Designing a minibinder against a MarR family regulator

The target is a MarR family winged helix-turn-helix transcriptional regulator from Nocardioides: MDDATPLESATEDLVVQAARLVRAVRRLEGDLPAAGLRTLSVLDEHGAVTVTRLAELDRTSQPAASALVKGLVERGWVATRPDPADGRGRLVETTEVGRTLLRDVRRRNARVLADRLSPGDAPRVEDAVRLLREVLSHDLGHDLSHELGHELGHDLARPEEGPA

The starting design is a 91-residue minibinder: SRLDLDFDFDRPDVDADSISFDQIDAVEDAVDDYEDYYLLNDGGEGPPLTDEERAALIAFALQYAAANDGQVTEEDLEALSDQLLEYLRRR

Here is the predicted structure of the unmutated complex.
């Protein structure tokens, strides 16, 4: 009986170690609100979005997303503005203060992790980053969620419908 | 174990104006731990949470925490998740 291939075993451990890394990093952040930093990261990646879209990107409820935005605005890390394409809503975006905070936290976390390594390890870290980007190709979490929440089957085909 | 909940699983009762960062952090950290535990044990009997299911779990965990001094234990979250998923996946 063969329960898992070597690749499957290695990717299982990858998931375990990635989760442990994220938790360790959150512990380093101390008094900073983890949900707030995640939200800043999402906004840094996606730009200005509606609260509804933010809830989707954060994989959280609309009440939680609204509360996060309110708290981030009060701290000056996020601002809202009217959505010029839609009179119904407002866009949420990072402020310069919020972007600086996110950058500073990322630099600090990177320094702490790098201190556990040697300078010669940089190529190995770069390889790990490339692997993670490849595995986490766009919408992996969305694809799984759609398969579980909808009647549609799994679709890993190239996202492009063909040439323009 | 199961919780004795009086929740309408079609309609979370959560007031966004009453939610703090600390409550959101605690609940979302607990849900992330629950998802990590599920993955780490490799013994999950069903698919992982969909985005809709995760959002619902967060909302109901916040509702539960409001009634329990802002707290959701790992054991309570597991029971809440089981009951919520039983409801959502049957309807």
């Amino acid at each position: 009986m063969d329960d898992a291939t070597p690749l499957e075993s290695a990717t299982e451990d990858l998931v375990v170690q990635a989760a442990r890394l994220v938790r360790a990093v959150r512990r380093l952040e101390g008094d900073l609100p983890a949900a707030g930093l995640r939200t800043l990261s999402v906004l840094d990646e996606h730009g200005a979005v509606t609260v509804t879209r933010l809830a989707e990107l954060d994989r959280t409820s609309q009440p939680a997303a609204s509360a996060l935005v309110k708290g981030l605005v009060e701290r000056g890390w996020v601002a809202t503005r009217p959505d010029p394409a839609d009179g119904r809503g407002r866009l949420v975006e990072t402020t310069e203060v919020g972007r600086t905070l996110l950058r500073d936290v990322r630099r600090r976390n990177a320094r702490v992790l790098a201190d556990r390594l040697s300078p010669g390890d940089a190529p190995r870290v770069e390889d790990a980053v490339r692997l993670l980007r490849e595995v986490l190709s766009h919408d992996l979490g969305h694809d799984l969620s759609h398969e579980l929440g909808h009647e549609l089957g799994h679709d890993l085909a190239r996202p492009e419908e063909g040439p323009a | 174990s199961r919780l004795d909940l009086d929740f309408d699983f079609d309609r979370p009762d959560v007031d966004a104006d009453s939610i703090s960062f600390d409550q959101i952090d605690a609940v979302e950290d607990a849900v992330d731990d629950y998802e990590d535990y599920y993955l780490l044990n490799d013994g999950g009997e069903g698919p992982p949470l969909t985005d809709e299911e995760r959002a619902a779990l967060i909302a109901f965990a916040l509702q539960y925490a409001a009634a329990n001094d802002g707290q959701v234990t790992e054991e309570d979250l597991e029971a809440l998740s089981d009951q919520l998923l039983e409801y959502l996946r049957r309807r």

The site on the target is mostly helical. Pro33, Ala35, Pro63, Ala64, Ala67, Leu68 and Leu72 offer nonpolar surface, as do Val15, Val16 and Ala19. Arginines at 20, 23, 26, 38 and 75 supply positive charge, and a loop carries Arg59, Thr60 and Ser61. The binder meets this site with two helices and nearby loops.

All structures and binding outcomes here come from computation, not experiment. Every mutation is in the binder, and each mutant is compared with the reference, the best design so far.

1. Q: Loop residue Pro47 grazes target Leu148, and Leu62 in helix 2 rests on target Ala64. What do Pro47Ala and Leu62Ala do? A: The pair is predicted to be neutral, so the start remains the reference. Neither alanine holds a lasting contact, but binder Ile24 now reaches target Ala64, which may compensate.

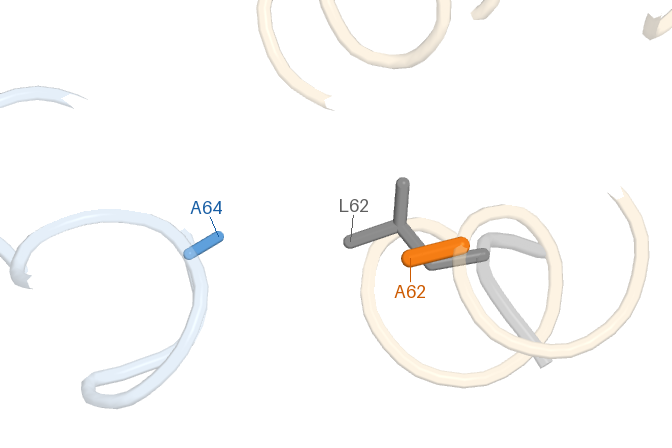
Leu62Ala beside target Ala64, with the old side chain in gray, the new one in orange and the target in blue. Here and below, any dashes link polar atoms that lie close in one sampled model; some don't hold up in repeat predictions, and the text doesn't count them.

2. Q: Glu35 in helix 1 forms a salt bridge with target Arg59. How does Glu35Pro fare? A: This mutant is less likely to bind, by the model, and is set aside. It cannot be placed reliably on the target. Proline removes the charge and lacks the backbone NH that a helix uses, so either loss could be responsible.

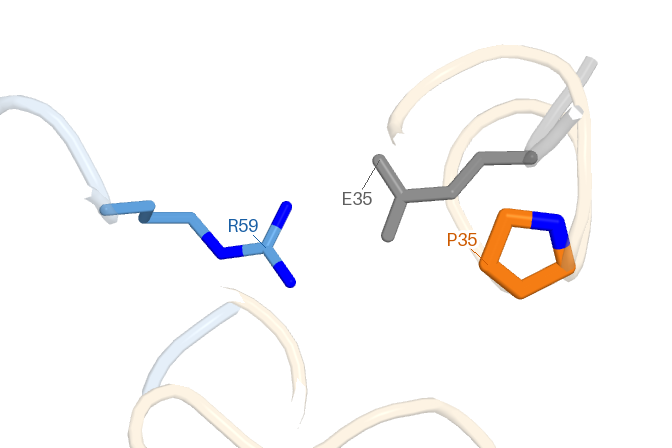
Glu35Pro near target Arg59, with the mutant laid onto the earlier design's pose.

3. Q: Loop residue Ala16 touches target Pro63. Arg54 in helix 2 lies against target Arg59 and hydrogen-bonds to the backbone of target Asp58 and Arg59, despite the positive charges nearby. What follows from Ala16Leu with Arg54Val? A: They are predicted to be strongly deleterious and are dropped. The binding geometry becomes uncertain. Valine cannot make arginine's side-chain hydrogen bonds, though the leucine may share the blame.

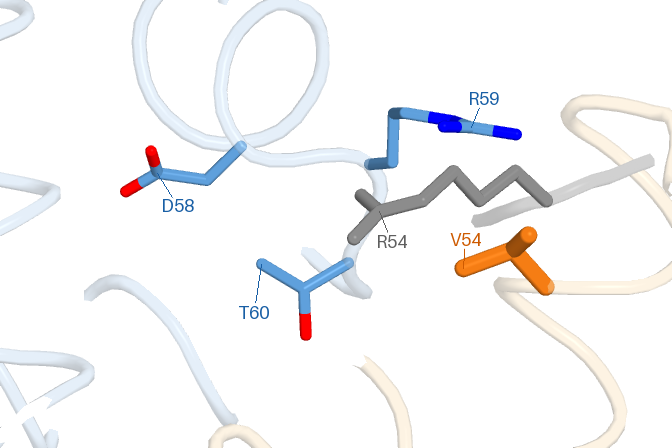
Arg54Val with target Asp58, Arg59 and Thr60.

4. Q: Asp51 in helix 2 forms a salt bridge with target Arg59, which binder Arg54 also holds, and a hydrogen bond with target Ser145. What about Asp51Thr with Arg54Leu? A: By the model, binding is far less likely, and the reference stands. No dependable arrangement emerges, perhaps because two polar links to the same target loop go at once.

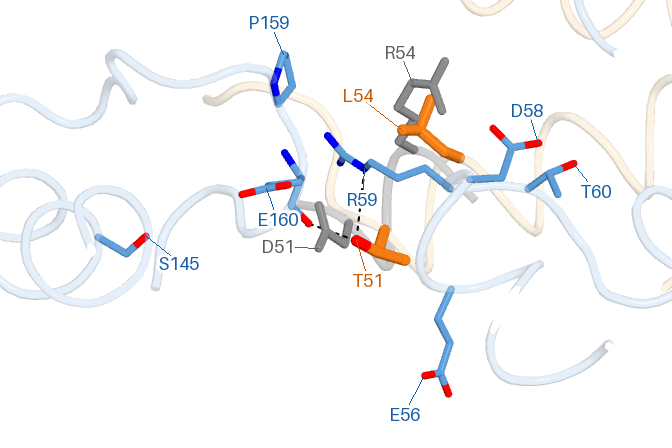
Asp51Thr and Arg54Leu among target residues including Asp58, Arg59, Thr60 and Ser145.

5. Q: In helix 1, Glu28 pairs with target Arg38 and hydrogen-bonds to target Thr60, while Leu40 touches target Val16. What do Glu28Val and Leu40Ile bring? A: They are predicted to be beneficial, and this mutant becomes the reference. Val28 sits on target Ala35, and Ile40 lies against target Ala19, Arg20 and Arg23. Binder Asp22 gains a salt bridge to target Arg75, and binder Asp25 a hydrogen bond to the backbone of target Gly36. A closer fit may outweigh the lost contacts, but neither mutation can be credited alone.

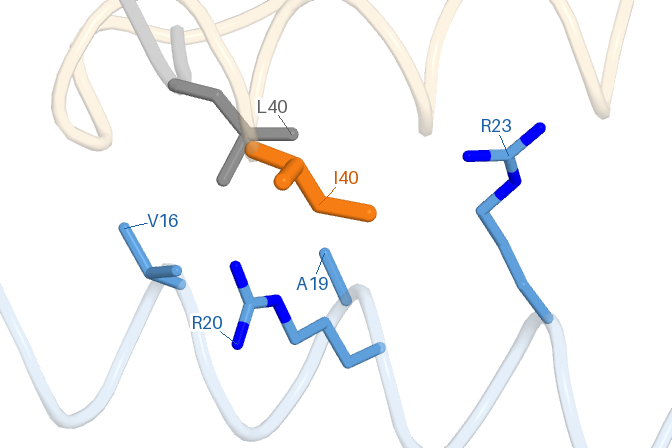
Leu40Ile with target Val16, Ala19, Arg20 and Arg23.

6. Q: Leu39 in helix 1 now rests on target Ala19. What is the effect of Leu39Tyr? A: It is predicted to be deleterious, so leucine stays. The tyrosine meets target Val15 instead, suggesting that its larger ring does not suit the spot that leucine fills.

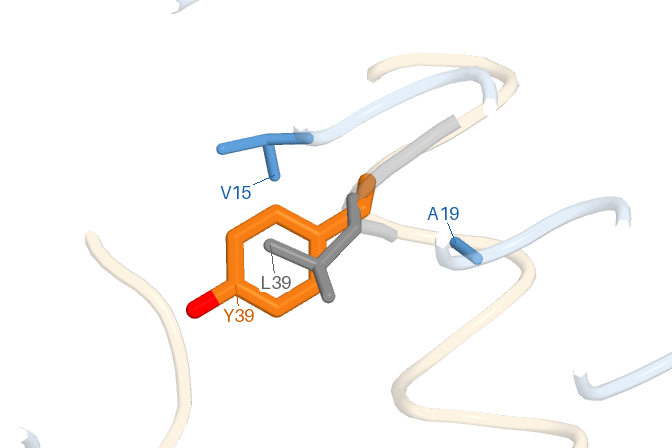
Leu39Tyr with target Val15 and Ala19.

7. Q: Binder Ile40 contacts target Ala19, Arg20 and Arg23, and the backbone of binder loop residue Leu49 hydrogen-bonds to target Arg59. How do Ile40Val and Leu49Tyr compare? A: The mutant is about as likely to bind, by the model, and is not adopted. Val40 keeps target Ala19 and Arg20, while Tyr49 has no stable partner. The lost contacts appear dispensable here.

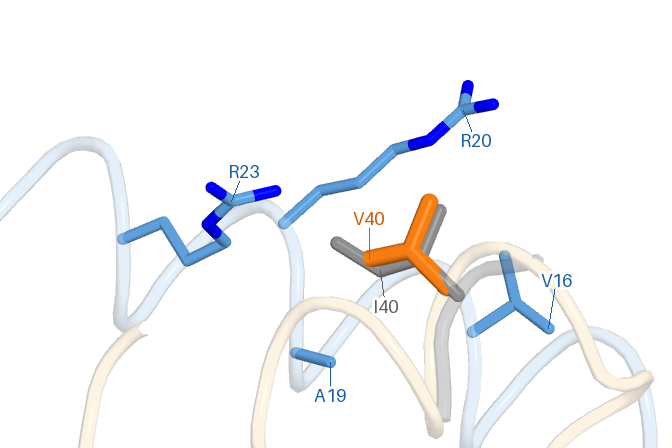
Ile40Val with target Val16, Ala19, Arg20 and Arg23.

8. Q: Binder Ala16 still touches target Pro63, and binder Arg54 bonds to the backbone of target Asp58 and Arg59. What happens with Ala16Met and Arg54Trp? A: The prediction is neutral, leaving the reference unchanged. Met16 stays on target Pro63, and Trp54 lies against target Arg59. An aromatic face suits arginine and removes a charge repulsion, which may offset the lost hydrogen bonds.

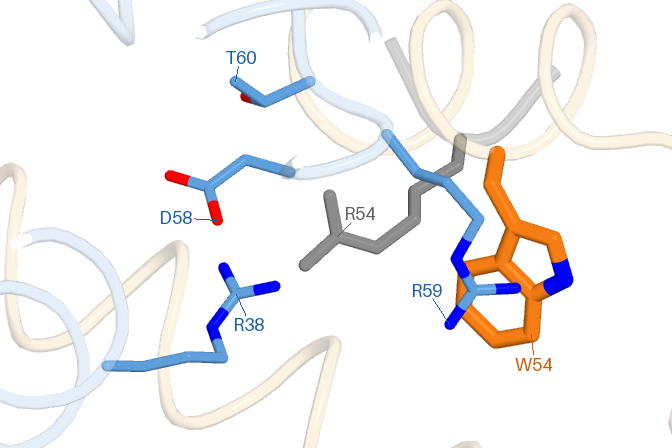
Arg54Trp with target Arg38, Asp58, Arg59 and Thr60.

9. Q: In helix 1, Phe21 nestles among target Pro33, Leu68, Gly71, Leu72 and Arg75, while Asp25 hydrogen-bonds to the target backbone from Ala34 to Gly36. What comes of Phe21Leu with Asp25Tyr? A: Together they are predicted to be neutral, and neither is kept. Leu21 retains target Leu68, Gly71 and Arg75, and Tyr25 covers target Pro33, Ala35, Gly36 and Leu68. The tyrosine's packing may make up for the smaller leucine and the missing hydrogen bonds.

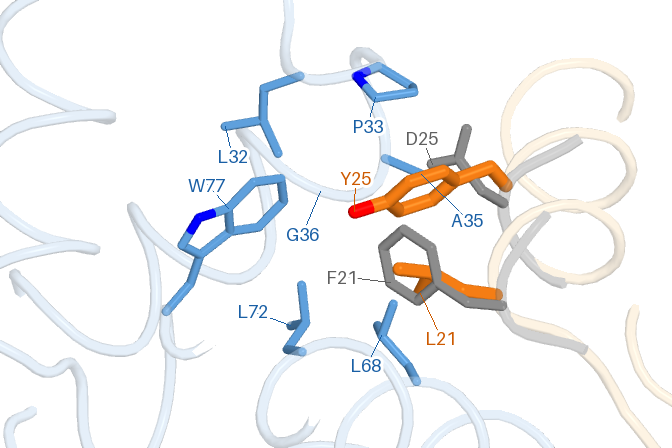
Phe21Leu and Asp25Tyr among target residues including Pro33, Ala35, Gly36, Leu68 and Leu72.

10. Q: Ile24 in helix 1 contacts target Ala64, Ala67 and Leu68. What does Ile24Ala do? A: The mutant is more likely to bind, by the model, and takes over as the reference. Ala24 touches only target Leu68, yet binder Ile19, Phe21 and Val28 gain contacts with target Pro63, Gly36 and Thr60, respectively. Although a few other contacts go, the smaller side chain probably lets its neighbors settle closer.

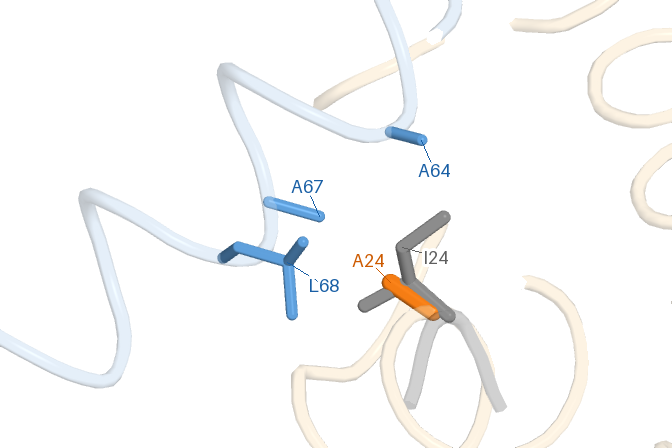
Ile24Ala with target Ala64, Ala67 and Leu68, the old binder laid onto the new pose.

11. Q: Loop residue Val14 touches target Pro63, and binder Arg54 bonds to the backbone of target Arg59. Where do Val14Leu and Arg54Lys lead? A: Binding is about equally likely, by the model, so the reference holds. Leu14 keeps target Pro63, and Lys54 leans on target Arg59 without the hydrogen bond. Both mutations conserve side-chain character, which may explain the tolerance.

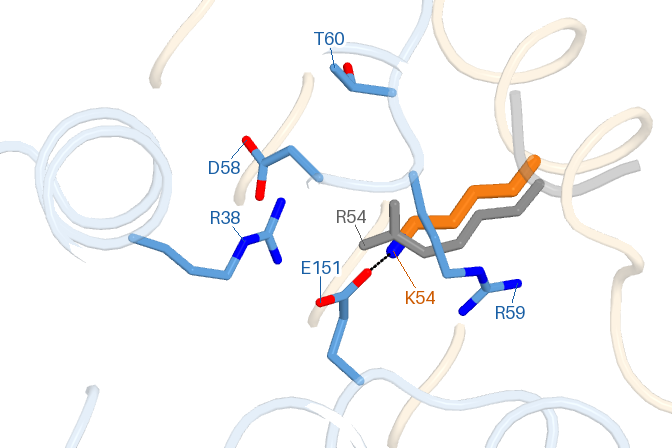
Arg54Lys with target Arg38, Asp58, Arg59, Thr60 and Glu151.

12. Q: Binder Phe21 fills the patch around target Pro33, Leu68 and Leu72, whereas binder loop residue Thr50 has no regular partner. What results from Phe21Asp with Thr50His? A: The pair is predicted to be strongly deleterious and is discarded. Asp21 retains only target Gly71 and sits near the like charge of target Glu74, while His50 just brushes target Arg59 and Gly149. Trading a ring for a charge on nonpolar surface is the likeliest cost.

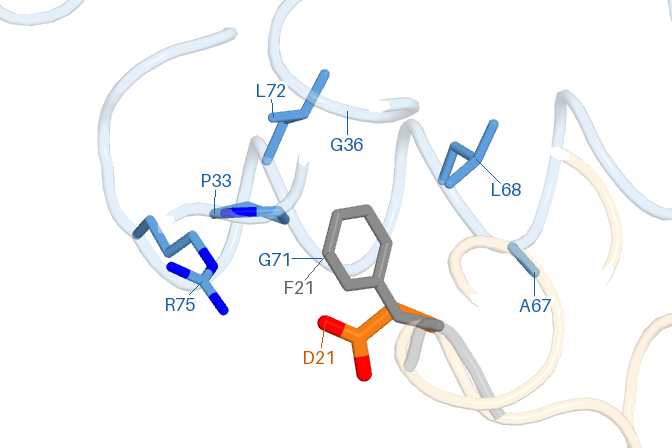
Phe21Asp among target residues including Pro33, Leu68, Gly71 and Leu72.

13. Q: Ala55 in helix 2 skims target Thr60 and Ser61. What if Ala55Gly accompanies Phe21Asp, again replacing the ring beside target Leu68? A: This mutant is also far less likely to bind, by the model, and is dropped. Gly55 remains at the fringe, and Asp21 forms a salt bridge with target Arg75. That bridge apparently cannot replace the ring's packing, though glycine may also loosen helix 2.

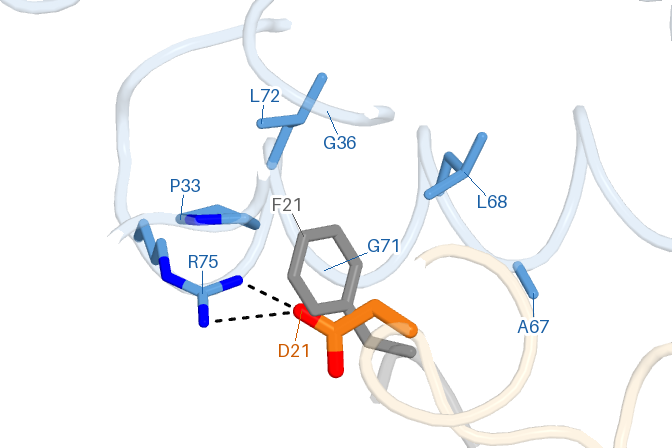
Phe21Asp among target residues including Leu68, Gly71 and Arg75.

14. Q: In helix 2, Asp51 makes a salt bridge with target Arg59, and Ala59 scarcely reaches target Ser61. How do Asp51Asn and Ala59Asp perform? A: They are predicted to be beneficial, and both enter the reference. Asn51 stays against target Arg59 through a hydrogen bond, and binder Asp59 hydrogen-bonds to target Ser61. An added polar attachment to this loop may explain the gain, although the two effects are not separated.

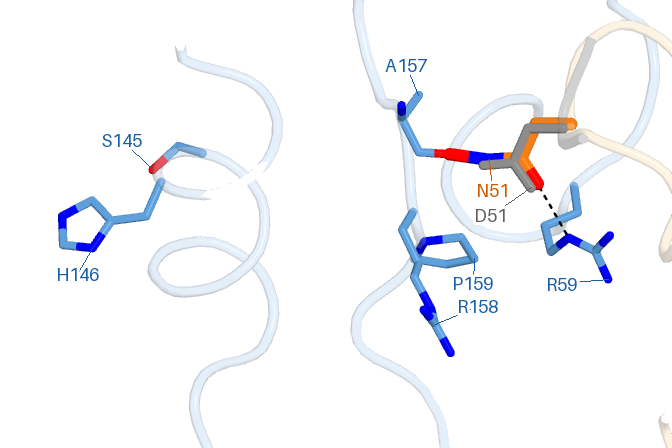
Asp51Asn among target residues including Arg59, Ser145 and His146.

15. Q: Binder Asp25 bonds to the target backbone from Ala34 to Gly36, and binder Arg54 to that of target Arg59. What about Asp25Asn with Arg54Thr? A: A neutral effect is predicted, and the reference stays. Asn25 preserves the backbone bonds, and Thr54 hydrogen-bonds to target Arg59. Neither position seems to need its charge.

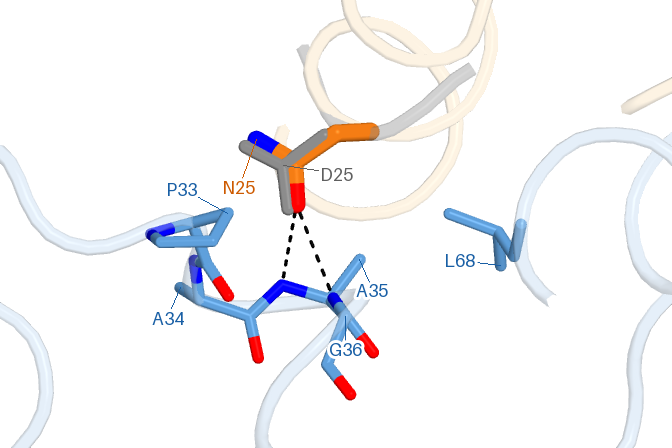
Asp25Asn with target Pro33, Ala34, Ala35, Gly36 and Leu68.

16. Q: Loop residue Asp17 now has no lasting target contact, and Ala24 in helix 1 touches target Leu68. What do Asp17Leu and Ala24Pro produce? A: By the model, the mutant is much less likely to bind, and it is rejected. Its placement is too uncertain for contacts to explain why. Proline plausibly distorts helix 1, but the leucine could contribute.

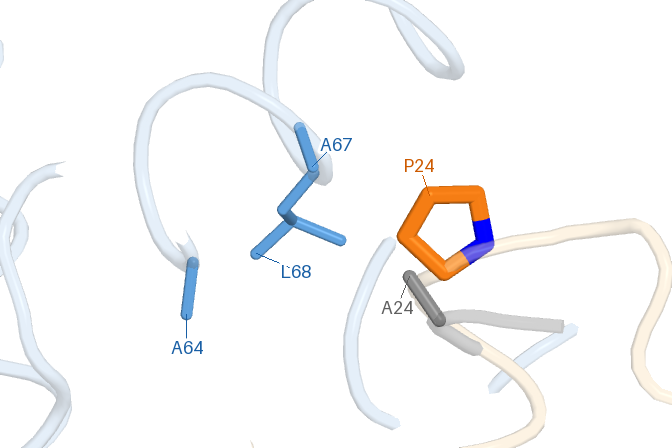
Ala24Pro with target Ala64, Ala67 and Leu68.

17. Q: In helix 1, Phe21 covers the patch around target Leu68, while Asp36 touches target Arg23 and pairs with target Arg26. How do Phe21Ala and Asp36Ser fare? A: They are predicted to be deleterious and are not kept. Both new side chains make only glancing contact, and binder Ile40 loses target Arg23. Lost packing and the lost salt bridge may both matter.

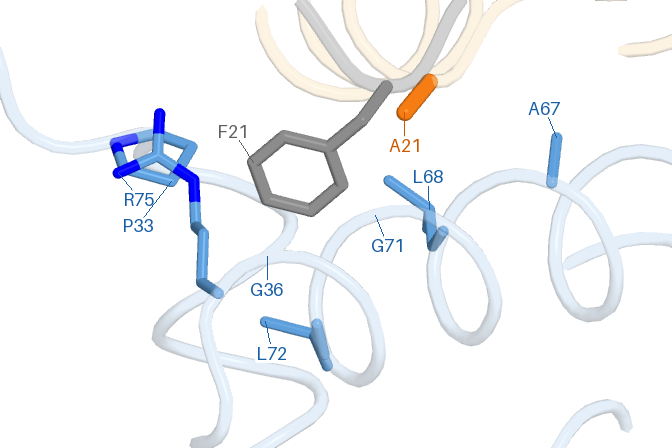
Phe21Ala among target residues including Pro33, Ala67, Leu68 and Gly71.

The best design is mutant 14, which carries Ile24Ala, Glu28Val, Leu40Ile, Asp51Asn and Ala59Asp. By the model, it is far more likely to bind than the start, and its interface is predicted with confidence.

Its sequence is: SRLDLDFDFDRPDVDADSISFDQADAVVDAVDDYEDYYLINDGGEGPPLTNEERAALIDFALQYAAANDGQVTEEDLEALSDQLLEYLRRR

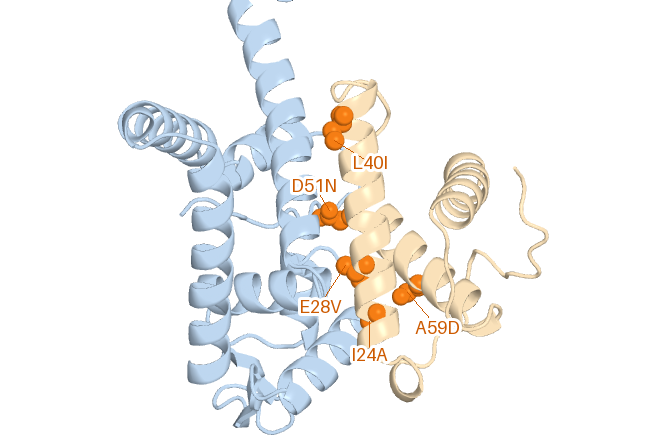
The whole final complex, with the target in pale blue, the binder in pale orange and the side chains that differ from the start as orange spheres.

The predictions favor a binder whose helix 1 carries much of the interface. Position 21 needs a sizable hydrophobic side chain for the patch around target Leu68: phenylalanine, or leucine when accompanied by Tyr25. Alanine is preferred to isoleucine at 24, and leucine to tyrosine at 39, while Val28 and Ile40 are favored as a pair. Position 25 can hydrogen-bond to the target backbone through aspartate or asparagine. Acidic binder residues at 22, 29, 32, 33, 35 and 36 complement the target's arginines, though most are not probed by mutation.

On helix 2, the predictions favor Asn51 together with Asp59, as hydrogen-bond partners for target Arg59 and Ser61. Binder position 54 accepts arginine, lysine, tryptophan or threonine, all of which stay in contact with target Arg59. The choices to avoid, judged mostly from double mutants, are aspartate or alanine at 21, valine or leucine at 54, and proline within helix 1.